# Designing a minibinder against ribosomal protein bS20

The target is small ribosomal subunit protein bS20 from a Bacillota bacterium.

Target sequence: MANIKSQIKRIEVGERNNAHHSARKSETRTQVKKAELAIAAKNKEAAAVEVNKAISLLDKLSQDGIISTNSANRKKAHLQGELAAL

Starting binder sequence: GDSFLDGFNEKQIKNVRKFFVSMSEEYAKKTKDKKLKKLLKELIKKVKKLSIKKFAKFMSDNEEESLDFLDEIDDGSNDEEILAFLKYFIKKLQ

Modelled complex:
Amino acid sequence: MANIKSQIKRIEVGERNNAHHSARKSETRTQVKKAELAIAAKNKEAAAVEVNKAISLLDKLSQDGIISTNSANRKKAHLQGELAAL
Amino acid sequence: GDSFLDGFNEKQIKNVRKFFVSMSEEYAKKTKDKKLKKLLKELIKKVKKLSIKKFAKFMSDNEEESLDFLDEIDDGSNDEEILAFLKYFIKKLQ
């Protein structure tokens, strides 16, 4: 029950053939959402921590060629802009 | 504390609930799936009725699921997963 999305992702990934890339993309999307939640809460300290984690994961995906540099840069710019606005 | 929301004050948790509700409302407007729309509206109603303490506990108990749900409704590309999350949350909230 606690891992509904993980169960669905495993089935889809097995049928769509790239489990490694899907898992890393999913981890990154979850961390980005966590950063957005901390920003929405107006918790500056938590937001800074979670945005930095999200940026690190986005950079790693981009360096490994799993997402494009443009995709990574757009997401990072969005998070950094929201963090700066409080 | 051992959850994401540990250390958040009451105003910050209210802001998290507002974000959760706003995201769900936005997707309820966009989707053409009548069952999804109905379940989104039901989830929103149940979440709004929770006290702030109960909302924080709901988020803590379902941290991974709630983050993944918010990501899926933001993306909007997998209504099957969104439906599964909605059924799970509604059951958790009775």
């Amino acid at each position: 029950m606690a891992n509904i999305k993980s169960q669905i992702k495993r089935i889809e990934v097995g049928e769509r053939n790239n489990a490694h890339h899907s898992a890393r993309k999913s981890e990154t999307r979850t961390q980005v959402k966590k950063a957005e939640l901390a920003i929405a809460a107006k918790n500056k300290e938590a937001a800074a921590v979670e945005v930095n984690k999200a940026i690190s994961l986005l950079d790693k995906l981009s360096q490994d060629g799993i997402i494009s540099t443009n995709s990574a840069n757009r997401k990072k710019a969005h998070l950094q802009g929201e963090l700066a606005a409080l | 504390g051992d959850s994401f929301l540990d250390g958040f004050n009451e105003k910050q948790i209210k802001n998290v609930r507002k974000f959760f509700v706003s995201m769900s409302e936005e997707y309820a407007k966009k989707t053409k799936d009548k069952k999804l729309k109905k379940l989104l509206k039901e989830l929103i109603k149940k979440v709004k009725k929770l006290s702030i303490k109960k909302f924080a506990k709901f988020m803590s108990d379902n941290e991974e699921e709630s983050l993944d749900f918010l990501d899926e409704i933001d993306d909007g590309s997998n209504d099957e997963e969104i439906l599964a999350f909605l059924k799970y949350f509604i059951k958790k909230l009775q």

Every structure and binding effect described here is predicted by computation, not measured.

## Binder helix 3 and the Phe8 loop

Trial 1. What does Leu67Gln/Asp68Asn do to the starting binder, the first template?

Result: Computed binding goes down sharply. In helix 3, Leu67 packs against target Thr30, Lys33, Lys34 and Leu37, whereas polar Gln67 keeps only the lysines. Asn68 loses the aspartate's hydrogen bond to target Thr30. Lost hydrophobic packing is a plausible cause, though neither substitution is tested alone.

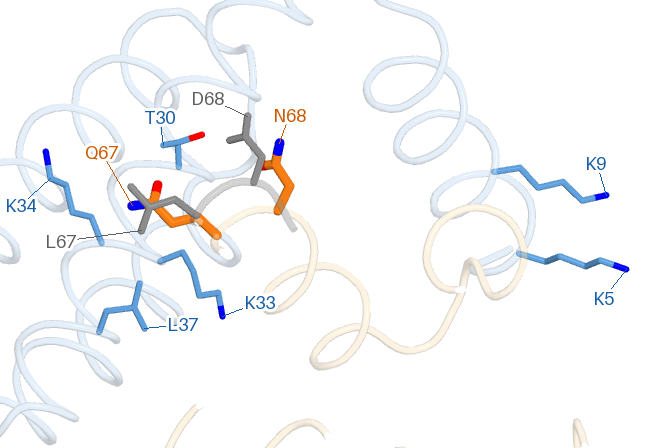
Leu67Gln/Asp68Asn near target Thr30, Lys33, Lys34 and Leu37, with old side chains gray, new ones orange and target residues blue. Here and below, any dashes link polar atoms that lie close in one sampled model; some don't hold up in repeat predictions, and the text doesn't count them.

Trial 2. How does Phe8His/Leu67Phe/Tyr88Arg fare?

Result: It comes out behind in the prediction. His8 hydrogen-bonds to target Asn43 but gives up the phenylalanine's packing on Ala41 and Ala46. Phe67 keeps the leucine's partners, while Arg88 leaves target Met1. The binder shifts, gaining a backbone hydrogen bond to target Asn43 but losing helix 3 contacts, including Asp74's salt bridge to target Lys33.

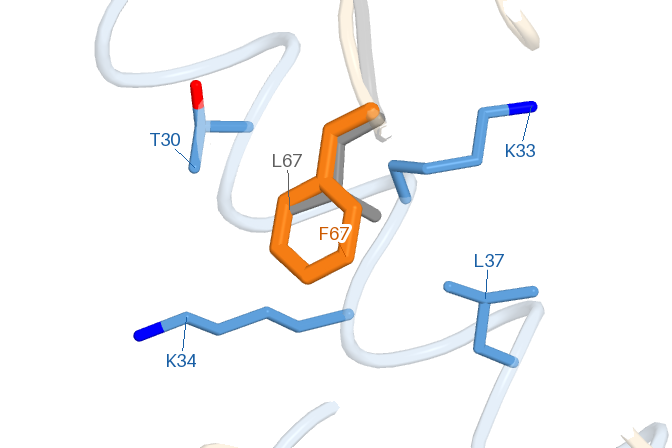
Leu67Phe beside target Thr30, Lys33, Lys34 and Leu37, with the old binder overlaid on the new pose.

## Binder helix 1 and its neighbors

Trial 3. What follows from Phe8Gln/Phe19Met/Glu65Trp?

Result: The set is expected to hurt badly, and no binding arrangement is reliably modelled. In the template, Phe8 covers target Ala41, Asn43 and Ala46, Phe19 covers target Leu37 and Ala40, and Glu65 is peripheral. Removing both rings probably leaves this largely nonpolar surface poorly covered.

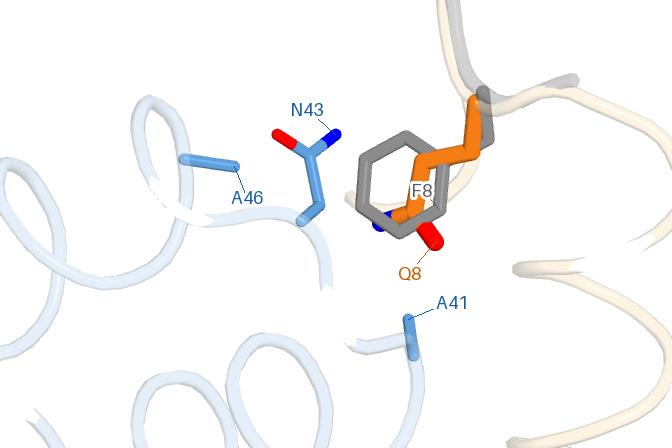
Phe8Gln with target Ala41, Asn43 and Ala46.

Trial 4. What about Gln12Trp/Phe19Ile/Ala84Leu?

Result: The variant falls far behind in the prediction, its placement uncertain. Tryptophan may crowd the space where Gln12 meets target Ala41 and Asn43, and branched isoleucine may not reproduce Phe19's flat packing face. Ala84, in helix 4, only grazes target Ile4.

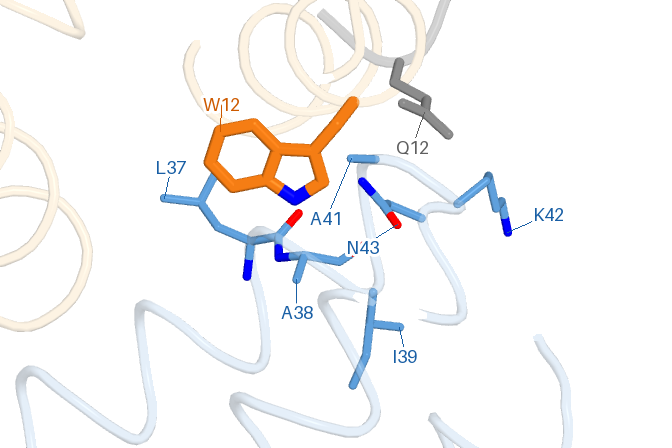
Gln12Trp overlaid on the template's pose, near target Ala41, Lys42 and Asn43.

Trial 5. How does Gln12Ile/Asn15Asp/Phe85Trp compare with the template?

Result: Computed binding drops steeply, with no dependable pose. Asn15 hydrogen-bonds to the backbone of target Ala41, near a helix end. Aspartate cannot donate such a bond and may be repelled by exposed carbonyls. The set also disturbs Gln12's contacts and Phe85's packing on target Ile4, so the cause is not isolated.

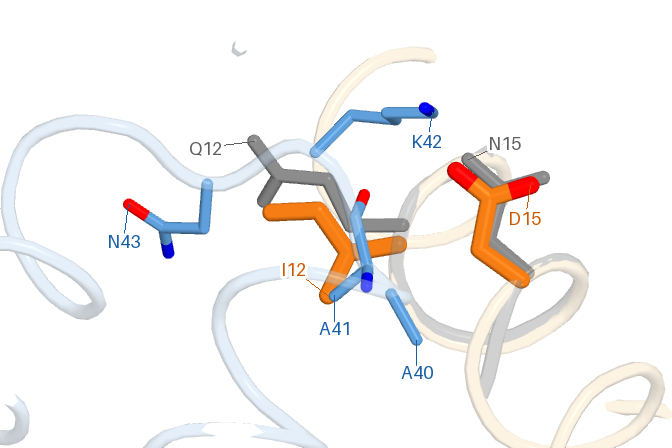
Gln12Ile/Asn15Asp overlaid on the template's pose, near target Ala40, Ala41, Lys42 and Asn43.

Trial 6. What is the effect of Asn15Phe/Glu64Asn?

Result: The pair is expected to hurt greatly, and the model cannot settle the binder's position. Glu64 only brushes target Ala2, so suspicion falls on position 15, where a bulky ring cannot replace asparagine's hydrogen bond to target Ala41.

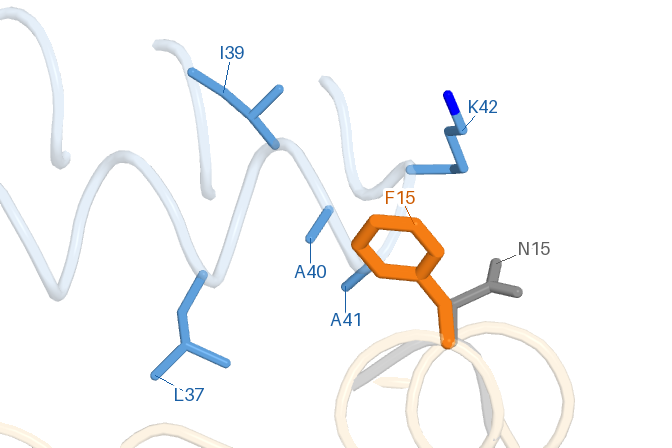
Asn15Phe overlaid on the template's pose, near target Ala40, Ala41 and Lys42.

## The rim and the patch around target Leu37

Trial 7. Which way does Ser24Ala/Asp75Phe/Glu81Val move the prediction?

Result: Computed binding goes down. Position 24 has no stable target contact in either form, and Phe75 only skims target Arg29. Position 81 trades glancing contacts with target Lys5 and Ile8 for packing on Ile11, and the binder shifts. These contacts do not explain the loss.

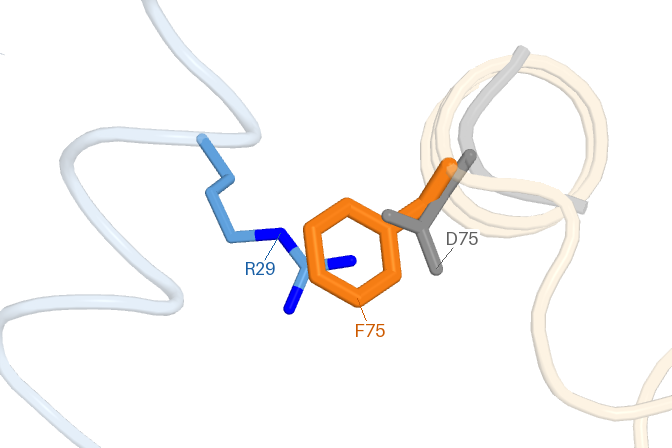
Asp75Phe beside target Arg29.

Trial 8. What happens with Phe4Leu/Leu70Phe/Asp74Gly?

Result: This variant comes out behind in the prediction. Phe4, in a loop, spans target Lys34, Leu37, Ala38 and Glu50, but the smaller leucine reaches only Leu37. Phe70 keeps target Leu37 but loses Lys33, and Gly74 removes a salt bridge to that lysine. Binder Asp68 pairs with it as the pose shifts, but other contacts loosen, suggesting a poorer overall fit.

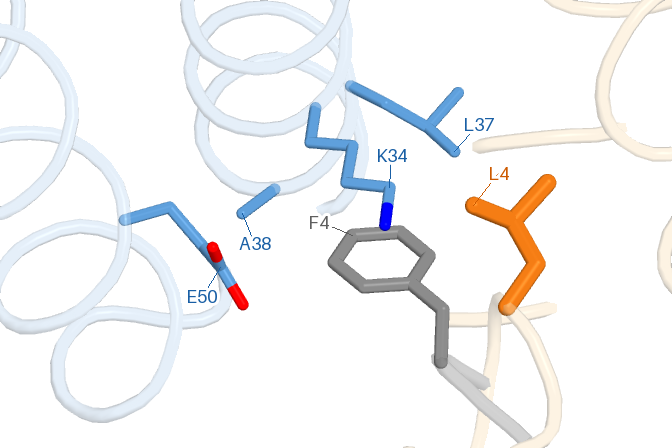
Phe4Leu with target Lys34, Leu37, Ala38 and Glu50.

Trial 9. How does the binder respond to Phe4Met/Phe8Leu/Gln12Phe?

Result: Computed binding falls a long way, leaving no trustworthy pose. Both loop rings become aliphatic, and a ring replaces the polar Gln12 beside target Asn43. All three new side chains are hydrophobic, so shape probably matters here as well as nonpolar character.

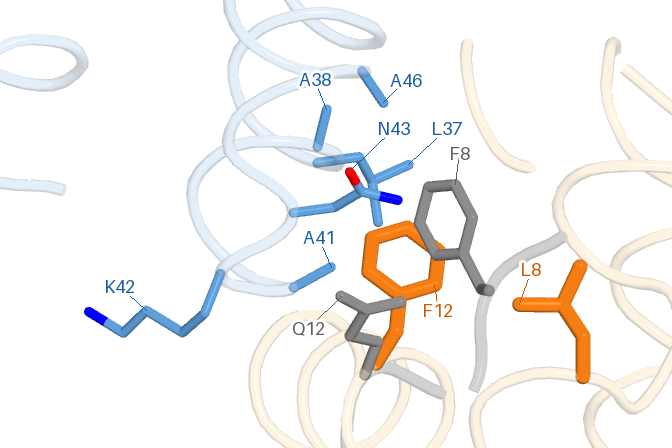
Gln12Phe/Phe8Leu overlaid on the template's pose, near target Ala41, Asn43 and Ala46.

## Binder position 19, helix 4 and the nonpolar contacts

Trial 10. What does Phe19Tyr/Phe85Tyr/Tyr88Lys do?

Result: It comes out ahead in the prediction and becomes the template. Tyr19 retains the ring's packing on target Leu37 and Ala40, and its hydroxyl adds a hydrogen bond to Lys33. Positions 85 and 88 lose their contacts with target Ile4 and Met1, which therefore look dispensable. The new bond may contribute, but the three substitutions share the credit.

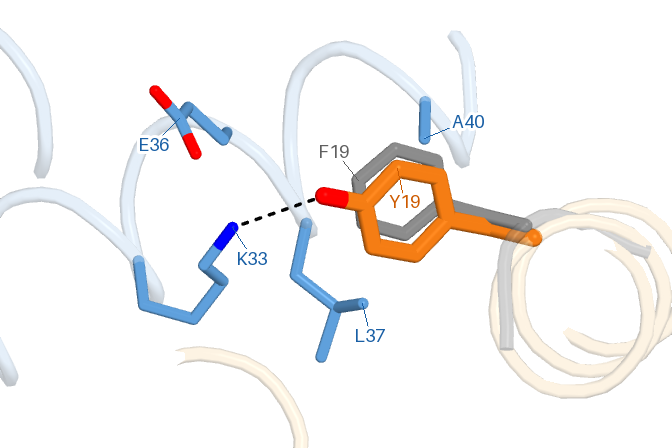
Phe19Tyr with target Lys33, Glu36, Leu37 and Ala40.

Trial 11. How does Tyr19Phe/Asn78Asp/Tyr85Phe fare on this template?

Result: The combination is expected to hurt. Phe19 still packs but cannot hydrogen-bond to target Lys33. Positions 78 and 85 make no lasting target contact before or after. The missing bond is the visible difference, although indirect effects of the other substitutions remain possible.

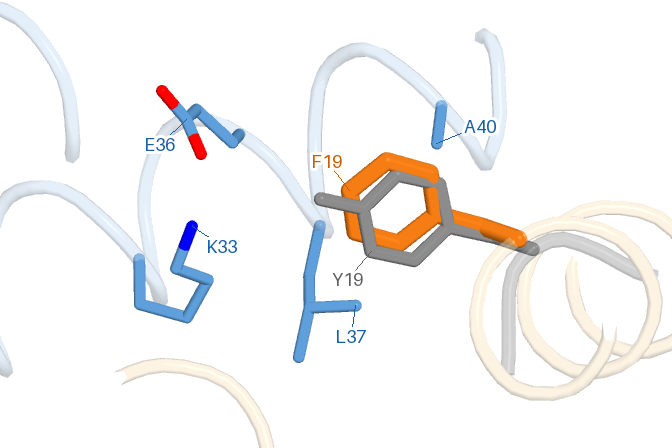
Tyr19Phe with target Lys33, Glu36, Leu37 and Ala40.

Trial 12. What comes of Phe8His/Leu70Glu?

Result: Computed binding goes down heavily, and the binder's placement becomes unreliable. Leu70 packs on target Lys33 and Leu37, so glutamate would put a charge against a hydrophobic side chain. His8 still allowed a pose in trial 2, which points toward Glu70, though the backgrounds differ.

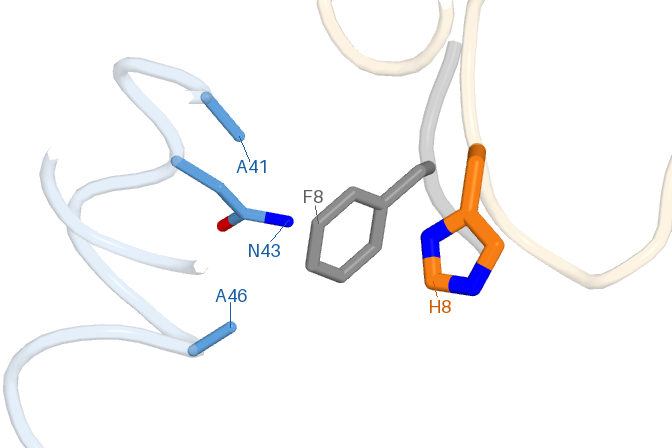
Phe8His overlaid on the template's pose, near target Ala41, Asn43 and Ala46.

## The charged edge and the face of binder helix 1

Trial 13. What is predicted for Asp68Glu/Asp75Arg?

Result: The pair is expected to help, and it is carried into the template. Glu68 gives up the hydrogen bond to target Thr30. Arg75 packs against target Arg29, where aspartate made no steady contact, despite their like charges. Arginines can stack, and binder Asp71 nearby may offset the repulsion, but the contacts do not fully explain the gain.

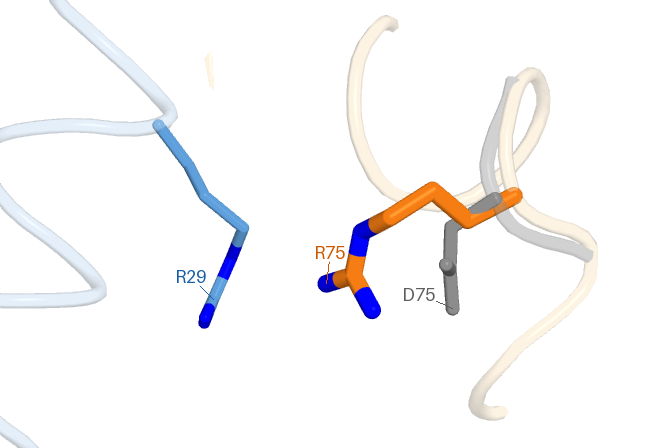
Asp75Arg beside target Arg29.

Trial 14. What does Tyr19Phe/Ser24Val change?

Result: Computed binding stays about level, and the template is kept. Phe19 again loses the hydrogen bond to target Lys33 while preserving its packing, and position 24 stays off the interface. Unless valine compensates indirectly, the hydroxyl matters less than trials 10 and 11 might suggest.

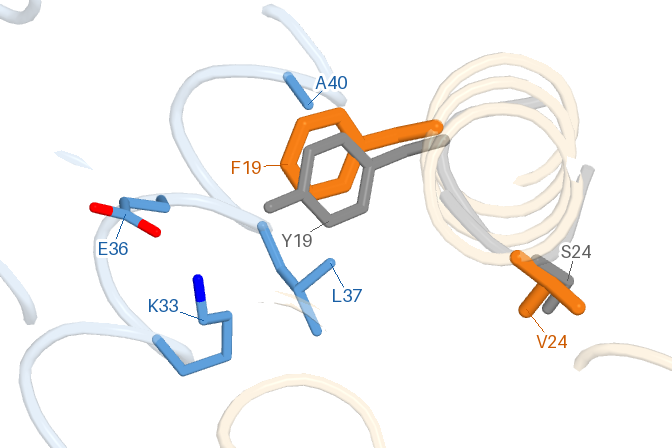
Tyr19Phe/Ser24Val, shown with target Lys33, Glu36, Leu37 and Ala40.

Trial 15. Where does Gln12Arg/Tyr19Asn leave the design?

Result: It lands far behind in the prediction, without a credible pose. In this template, Gln12 both packs on and hydrogen-bonds to target Asn43. Arginine is longer and brings positive charge near target Lys42 and Lys44, while small, polar Asn19 probably cannot cover target Leu37 and Ala40. Either could be responsible.

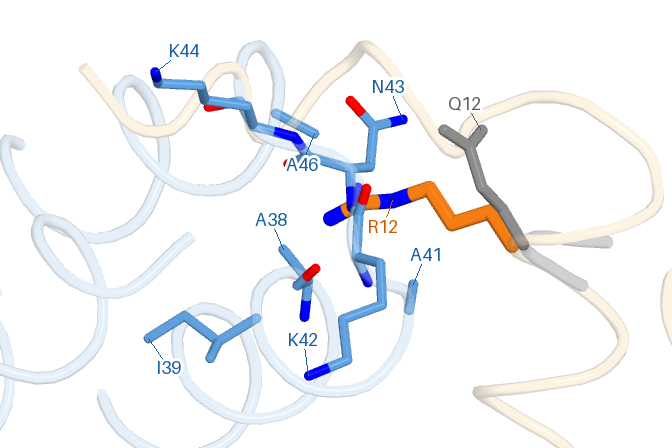
Gln12Arg overlaid on the template's pose, near target Ala41, Lys42, Asn43 and Lys44.

Trial 16. How does Phe4Gln/Asn15Met/Met23Asp fare?

Result: Computed binding plunges, and no arrangement is modelled with confidence. The set removes Phe4's ring and Asn15's hydrogen-bonding amide, each a likely cost. Met23 has little contact with target Lys33, though aspartate there could also destabilize helix 1.

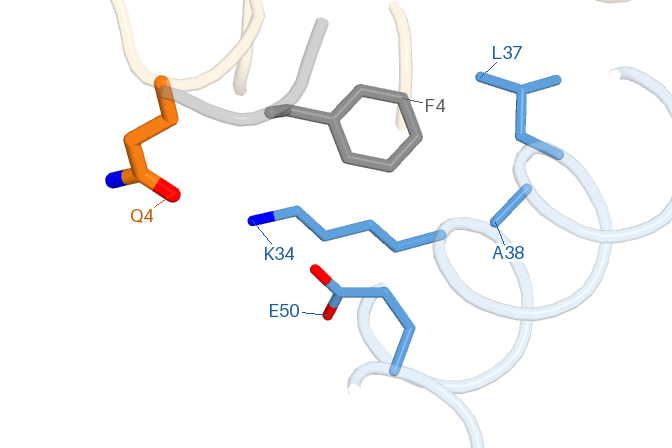
Phe4Gln overlaid on the template's pose, near target Lys34, Leu37, Ala38 and Glu50.

## What this target wants from a binder

The best design comes from trial 13 and carries Phe19Tyr/Asp68Glu/Asp75Arg/Phe85Tyr/Tyr88Lys. It comes out far ahead of the starting binder in the prediction, with a confidently modelled interface.

Final binder sequence: GDSFLDGFNEKQIKNVRKYFVSMSEEYAKKTKDKKLKKLLKELIKKVKKLSIKKFAKFMSDNEEESLEFLDEIDRGSNDEEILAYLKKFIKKLQ

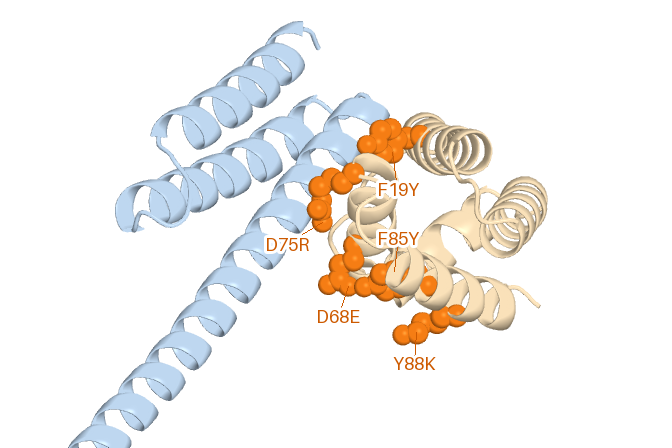
The whole final complex, with the target pale blue, the binder pale orange and side chains that differ from the start as orange spheres.

The predictions favor hydrophobic cover for target Leu37 and the nearby alanines, supplied by binder Phe4, Phe8, Val16, Leu67, Leu70 and an aromatic ring at 19, either tyrosine or phenylalanine. Beside target Ala41 and Asn43, they favor the neutral amides Gln12 and Asn15, which both pack and hydrogen-bond.

Around this core, binder Glu63, Asp71 and Asp74 form salt bridges with target Lys34, Arg29 and Lys33, respectively. Binder Arg75 is accommodated against target Arg29, while the hydrogen bond from position 68 and the packing from 85 and 88 appear expendable.

The predictions argue against losing the phenyl rings at 4 and 8 or the aromatic ring at 19, putting polar side chains at 67 or 70, and placing hydrophobic or charged ones at 12 or 15. Because every trial combines substitutions, each single-position preference remains an inference.